A phenylalanine sits in a loop of the target, a bacterial cystatin domain-containing protein, its ring flanked in the sequence by small glycines and valines. Together with a second loop and several neighboring strands, this loop forms a largely hydrophobic site.

The target's sequence is: MSEQAVLVGGWTAYHKLTAEDQAVFDQALKGFVGVQYVPFEVSTQVVAGTNYRFKCKSTVPLAKPIHGEAVVQIFKSLDGDAHITSITPI

The starting design, a helical minibinder of 69 residues, is: DNMSFEEKLAKVESLIREMMSMVKSGEAKKDPAKLHNLLEEAGKTAEGSEELLRILRKAILKIAFLLNQ

A model of the two together, with the target as the first chain:
């Protein structure tokens, strides 16, 4: 059974981003400043729209950069915008 | 160097408080260069200390999240 057979309210296993996933991330982070995030995996949950949890490499772009990882959680409504709901360091 | 760990910690915490104040007041969006300079100063103060870098990284993630609210 594919991981896309997830029940409503369940989270998928983490998997590589599709082009649609990348587009959600890019839209939600449009105009976001201070830290650079590059997602490498995503988990999703269907809840009248979709919750996303992106595992990201993070870089604070100082003269001596600070690198790390974080989970960026984003909600995308069915007909609307995506927006960040939380950022949690790993 | 001429700063103790306790002096560096106090400076990093003071810089974090100033950056948080800028974010909460809306000044950070009006003067992003000032915010960046405070971040650079905090990074320089924390350099060479894993503990101070850990404190600073946690604060920066929070600051960046709040800027996007």

Every structure and every effect on binding described here comes from computation, with nothing measured in the lab.

At the start, the binder's third helix lies across the target's strands and reaches that phenylalanine, Phe32. Its second helix and the loop after it meet the target loop that carries Leu62, Ala63 and Lys64.

Problem: What happens when the binder's Phe65, late in helix 3, changes to Ile?

Solution: The variant is predicted to bind worse. Phe65 rests against the target strand from Ile84 to Ile87, and with Ile the binder cannot be placed reliably on the target. A shorter, branched side chain probably cannot cover the strand as a flat ring does.

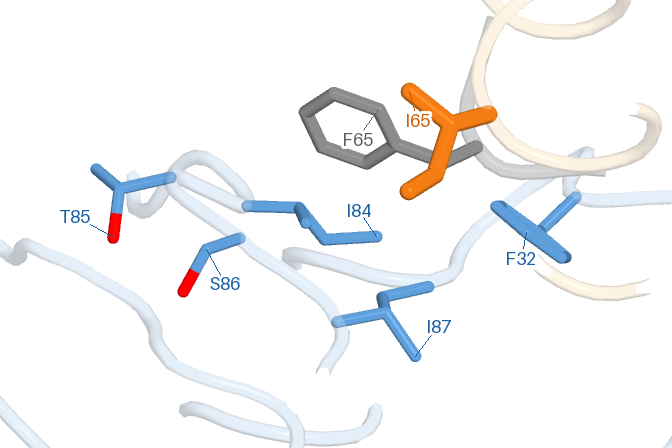
Phe65 to Ile, with the old side chain in gray, the new one in orange, and target Phe32 and Ile84 to Ile87 in blue. Only one of the repeated predictions is pictured each time, with dashes for its possible hydrogen bonds; only those that persist from model to model count as bonds in the text.

Problem: How does the starting design respond to His36 to Met in helix 2, together with Phe65 to Leu?

Solution: Predicted binding is worse. His36 only grazes target Pro61 and Leu62, whereas Phe65 covers a stretch of strand. The variant has no trustworthy bound arrangement, and this trial alone cannot separate the edits.

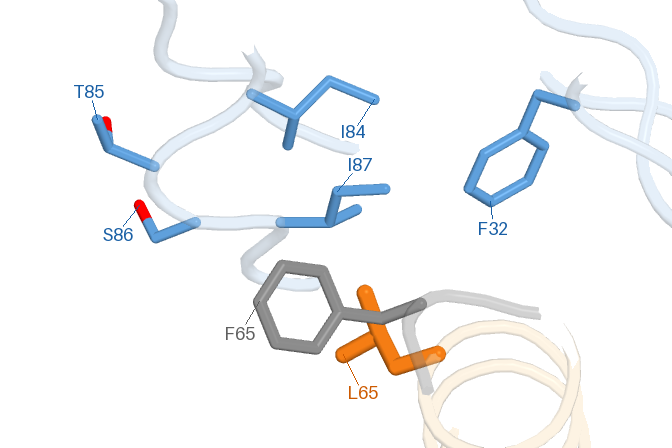
Phe65 to Leu beside target Phe32 and Ile84 to Ile87.

Problem: What does Phe65 to Leu do on its own?

Solution: It too is predicted to bind worse, so Phe65 stays. The ring's contact with the target strand again gives way to an uncertain placement, without any edit at position 36. Leu and Ile are both hydrophobic, which suggests that the size or flatness of the ring matters as well.

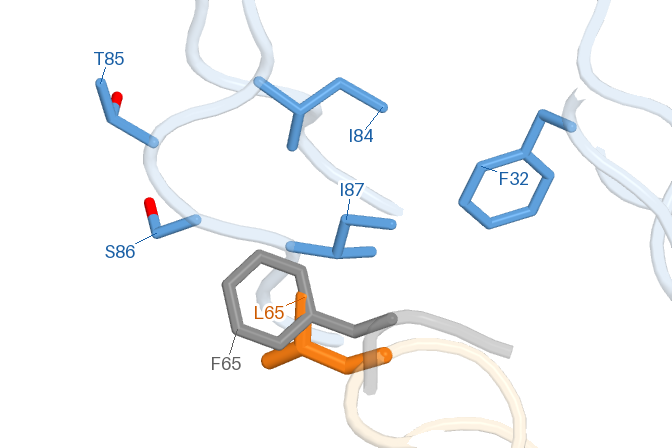
Phe65 to Leu, with target Phe32, Ile84, Thr85, Ser86 and Ile87.

Problem: What follows from changing Gly43 to Ile in the binder's helix 2?

Solution: This design is predicted to bind worse than the start. Gly43 has no lasting contact with the target, and the Ile variant settles into no dependable position. Added bulk might crowd nearby target Leu62 or the binder's own helices, but the contacts cannot tell us.

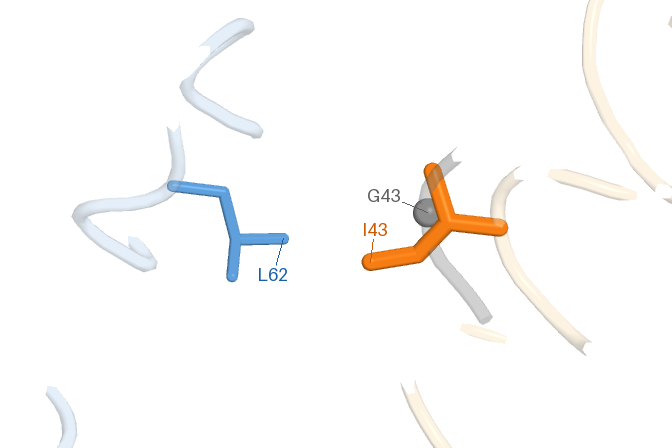
Gly43 to Ile near target Leu62.

Problem: How does Leu67 to Tyr, near the end of helix 3, affect the design?

Solution: It is predicted to bind better and becomes the best design so far. Leu67 has no consistent partner, while Tyr67 leans on target Val33, plausibly because the longer ring can reach that loop. Elsewhere, binder Arg57 gains a hydrogen bond to the backbone of target Ile90.

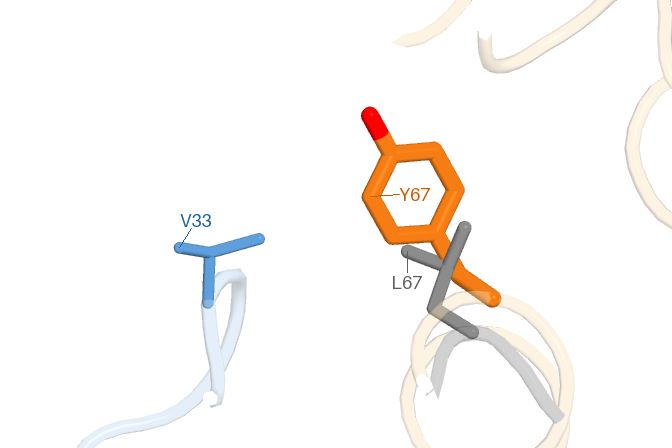
Leu67 to Tyr next to target Val33.

Problem: With Tyr67 in place, what comes of Glu50 to Pro and Glu51 to Arg at the beginning of helix 3?

Solution: Predicted binding is better, and both edits are carried forward. Neither position holds a contact with the target before or after, so contacts do not explain the gain. Proline often suits the first turn of a helix, and the pair makes the binder less negative, but neither edit can be credited separately.

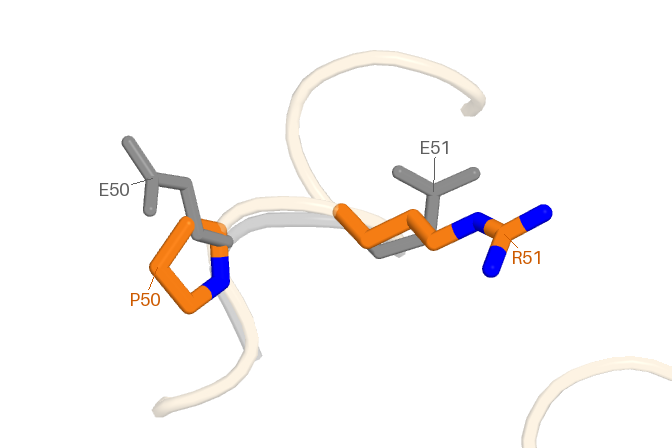
Glu50 to Pro and Glu51 to Arg, with no target residue close enough to draw.

Problem: What is the effect of Glu40 to Asp in helix 2?

Solution: Against the best design so far, this one is predicted to bind worse. Glu40 lies against target Leu62 and Ala63 and hydrogen bonds to the Ala63 backbone, while Asp40 maintains none of this. Asp has the same charge but is one carbon shorter, so the likely cause is lost reach.

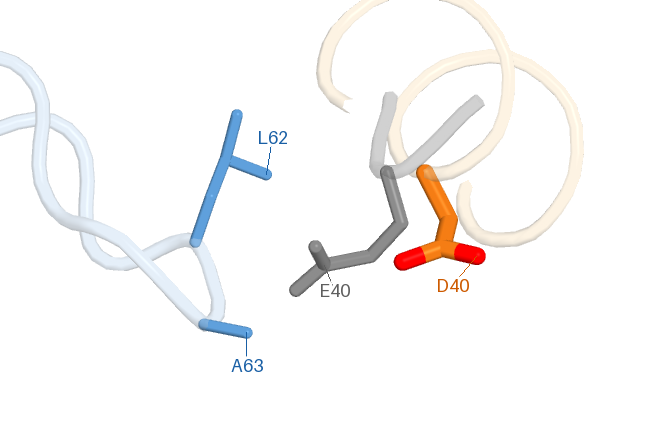
Glu40 to Asp beside target Leu62 and Ala63.

Problem: What if helix 3 takes both Lys58 to Arg and Leu61 to Ala?

Solution: Predicted binding is about the same, and neither edit is kept. Arg58 touches target Pro89 as Lys did, and Ala61 keeps Pro89 but loses target Val35. Binder Leu53 and Leu56 let go of target Ile66, while binder Arg57 trades its contact with target Gly68 for a hydrogen bond to the His67 backbone. These shifts may roughly cancel.

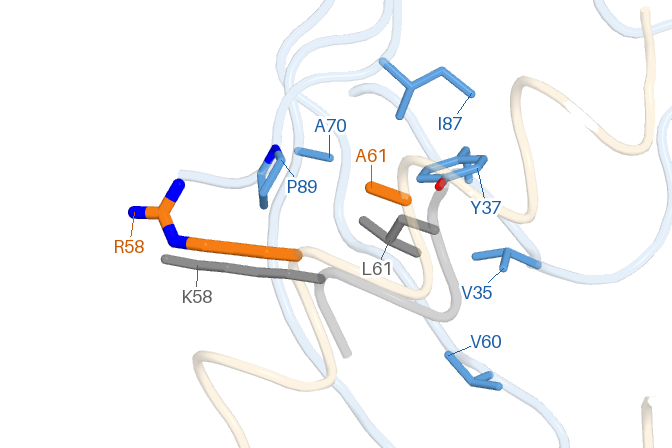
Lys58 to Arg and Leu61 to Ala, with target residues including Val35, Tyr37 and Pro89.

Problem: How does the binder fare with Arg57 to Ile, in the middle of helix 3?

Solution: It is predicted to bind worse. Arg57 contacts target Ile66 and Gly68 and hydrogen bonds to the backbones of Glu69 and Ile90. Ile57 retains only Ile66, and binder Leu56 loses its hold on that same residue. A short, nonpolar side chain seems to span too little of this surface.

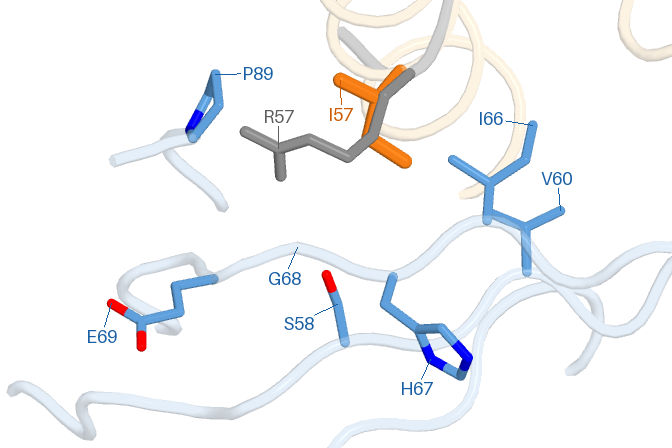
Arg57 to Ile among target residues including Ile66, Gly68 and Glu69.

Problem: What do His36 to Tyr and Glu40 to Ile do together in helix 2?

Solution: Predicted binding gets worse. Tyr36 brushes target Pro61 where His brushed Leu62. Ile40 only skims target Leu62 and loses the hydrogen bond to Ala63, although binder Leu39 now meets Leu62. Losing Glu40 is the likelier cause, given the Asp result, but it is not isolated here.

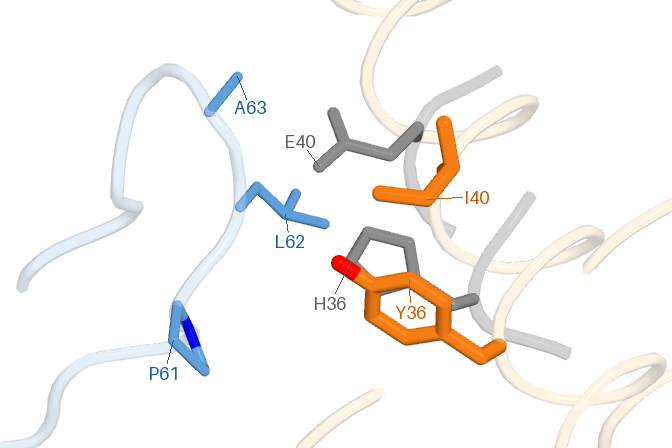
His36 to Tyr and Glu40 to Ile near target Pro61, Leu62 and Ala63.

Problem: Where does pairing Arg57 to Met with Leu61 to Ala leave the design?

Solution: It comes out roughly level in predicted binding, and the pair is set aside. Met57 gives up arginine's hydrogen bonds but touches target Val60 as well as Ile66. Ala61 sits by target Ile87 and Pro89 instead of Val35 and Pro89, and binder Leu56 leaves Ile66. Met is longer and more flexible than Ile, so its nonpolar contact may offset the losses, though the second edit clouds that comparison.

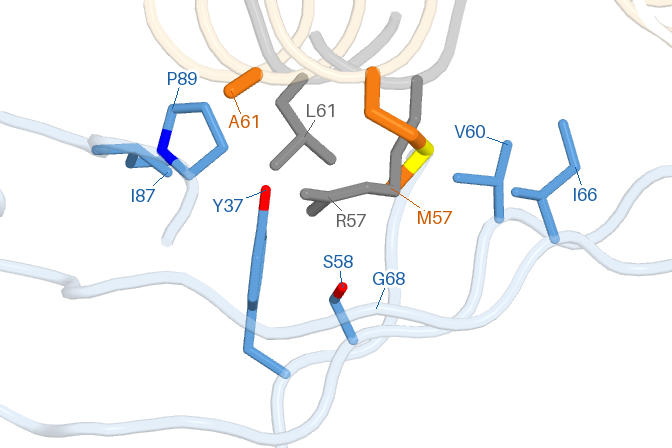
Arg57 to Met and Leu61 to Ala, with target residues including Val60, Ile66, Ile87 and Pro89.

Problem: What happens with Glu47 to Gln, in the binder loop between helices 2 and 3?

Solution: Predicted binding is essentially unchanged, and Glu47 stays. Gln still lies against target Lys64 but cannot form the salt bridge that Glu makes. Charge pairs exposed to water often contribute little, which may be the case here.

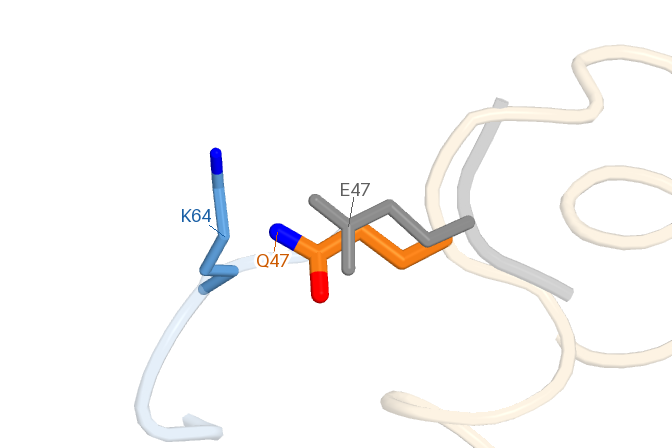
Glu47 to Gln beside target Lys64.

Problem: What does Arg57 to Tyr do to the binder?

Solution: The variant is predicted to bind better and takes over as the best design so far. Tyr57 keeps the contacts with target Ile66 and Gly68 and the hydrogen bond to the Glu69 backbone, then adds contact with Pro89 and a hydrogen bond to Ser58. The bond to the backbone of target Ile90 passes to binder Arg54. A ring tipped with a hydroxyl appears to suit this mix of nonpolar surface and polar groups.

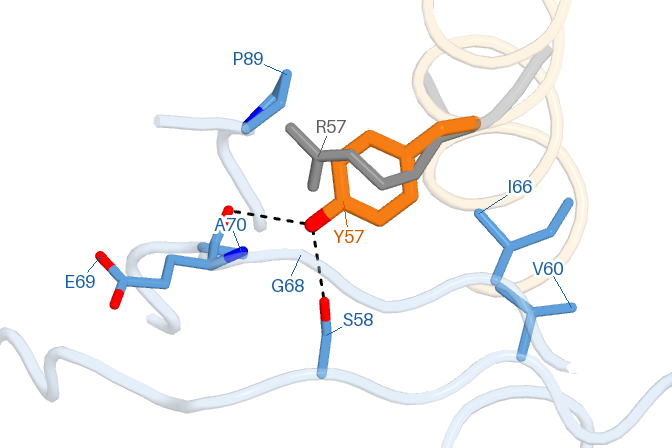
Arg57 to Tyr among target residues including Ser58, Ile66, Glu69 and Pro89.

Problem: How does His36 to Met behave as a single edit to this design?

Solution: It makes no real difference to predicted binding, so His36 remains. Either side chain has only a glancing contact with target Leu62, as expected for a position at the rim of the interface.

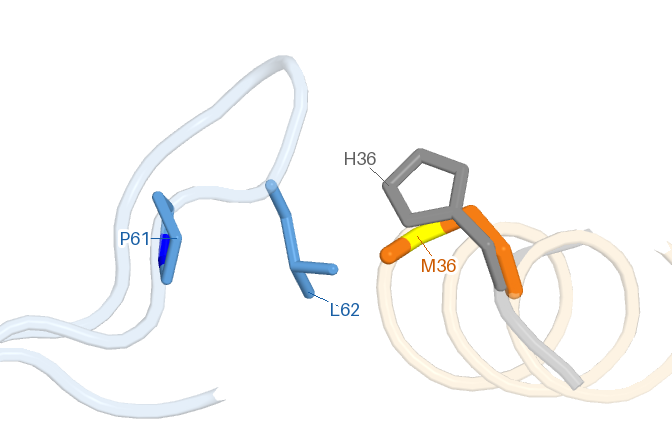
His36 to Met near target Pro61 and Leu62.

Problem: What results from changing the binder's Tyr57 to Met?

Solution: This variant is predicted to bind far worse. Met57 touches target Val60, Ile66 and His67, but the hydrogen bonds to Ser58 and Glu69 disappear, along with the ring's contacts to Gly68 and Pro89. Binder Arg54 also loses target Ile90, while binder Leu61 picks up target Tyr37. Met, paired with Ala61, roughly matched Arg earlier, but it apparently cannot replace tyrosine's combination of packing and hydrogen bonding.

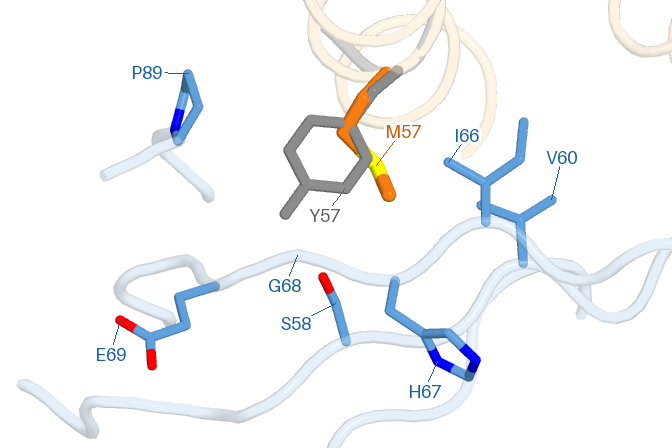
Tyr57 to Met, with target residues including Ser58, Val60, Ile66 and Glu69.

Problem: What is the outcome of Arg54 to Lys combined with Leu61 to Ala, both in helix 3?

Solution: Predicted binding is much worse than for the best design so far. Lys54 does not keep arginine's hydrogen bond to the backbone of target Ile90, and Ala61 holds target Pro89 but loses Val35. New contacts from binder Leu39 to target Leu62 and from binder Ala64 to target Val35 do not compensate. Ala61 was tolerated in earlier pairs, which points toward position 54, but those designs lacked Tyr57, so either edit could contribute.

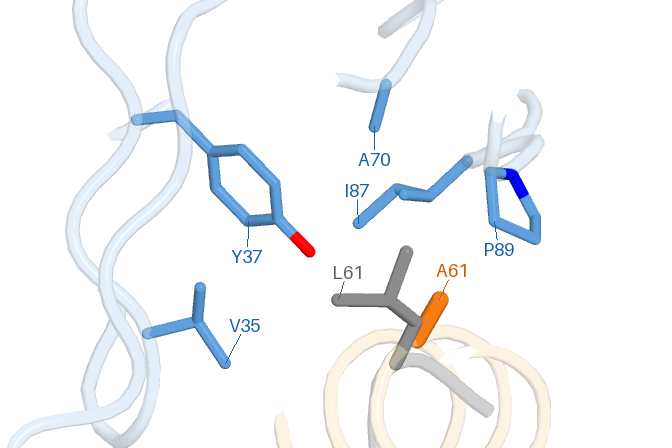
Leu61 to Ala beside target Val35, Tyr37, Ala70, Ile87 and Pro89.

Problem: What about Ser4 to Thr, in the loop at the binder's N-terminus?

Solution: The design is predicted to bind about as well as before, and the edit is dropped. Neither small hydroxyl side chain engages the target in any sustained way.

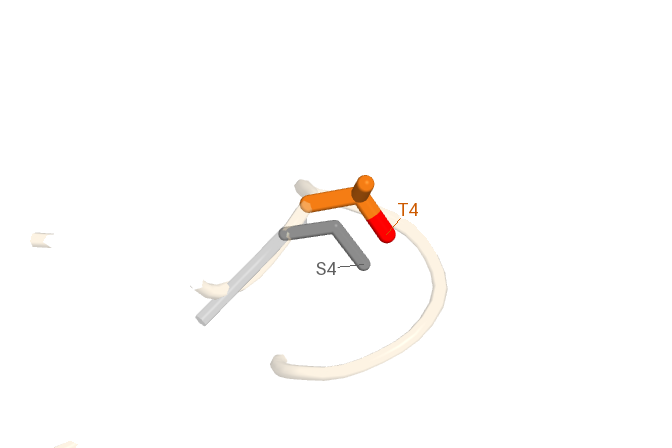
Ser4 to Thr, with no target residue near enough to show.

Problem: How does the design respond to Ala64 to Met in helix 3?

Solution: It is predicted to bind better, and the edit is kept. Ala64 touches target Phe32, whereas Met64 stretches along Val33, Gly34 and Val35. The long, flexible side chain probably covers more of this hydrophobic loop, where glycine leaves room for a close approach.

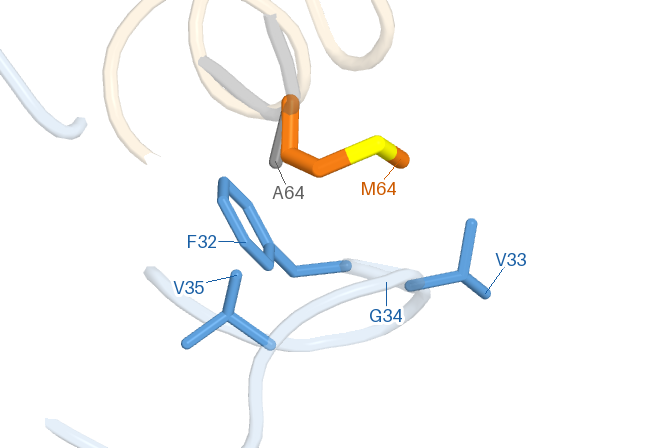
Ala64 to Met beside target Phe32, Val33, Gly34 and Val35.

The best design overall carries Glu50 to Pro, Glu51 to Arg, Arg57 to Tyr, Ala64 to Met and Leu67 to Tyr. It is predicted to bind far better than the start, and its interface is modelled with confidence.

Its sequence is: DNMSFEEKLAKVESLIREMMSMVKSGEAKKDPAKLHNLLEEAGKTAEGSPRLLRILYKAILKIMFLYNQ

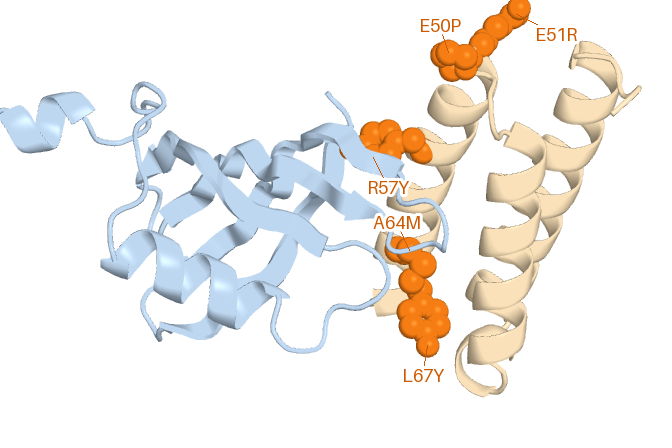
The whole final complex, with the target in pale blue, the binder in pale orange and the side chains that differ from the start as orange spheres.

Against this target, the predictions favor a binder whose third helix presents large side chains to the strands and the Phe32 loop. Binder position 65 does best with Phe against target Ile84 to Ile87. Position 57 does best with Tyr, which touches target Ile66 and Pro89 while hydrogen bonding to Ser58 and the Glu69 backbone. Binder Met64 and Tyr67 cover the loop around target Val33, and binder Leu53, Leu56, Ile60 and Leu61 fill out the hydrophobic face.

The predictions also favor polar side chains long enough to reach the target's backbone: binder Glu40 for target Ala63, and probably binder Arg54 for target Ile90. The binder's Pro50 and Arg51 help as a pair for reasons the contacts do not reveal, while the salt bridge from Glu47 seems dispensable. The changes to avoid in the binder are Leu or Ile at 65, Ile or Met at 57, Asp and probably Ile at 40, Ile in place of Gly43, and Lys54 combined with Ala61.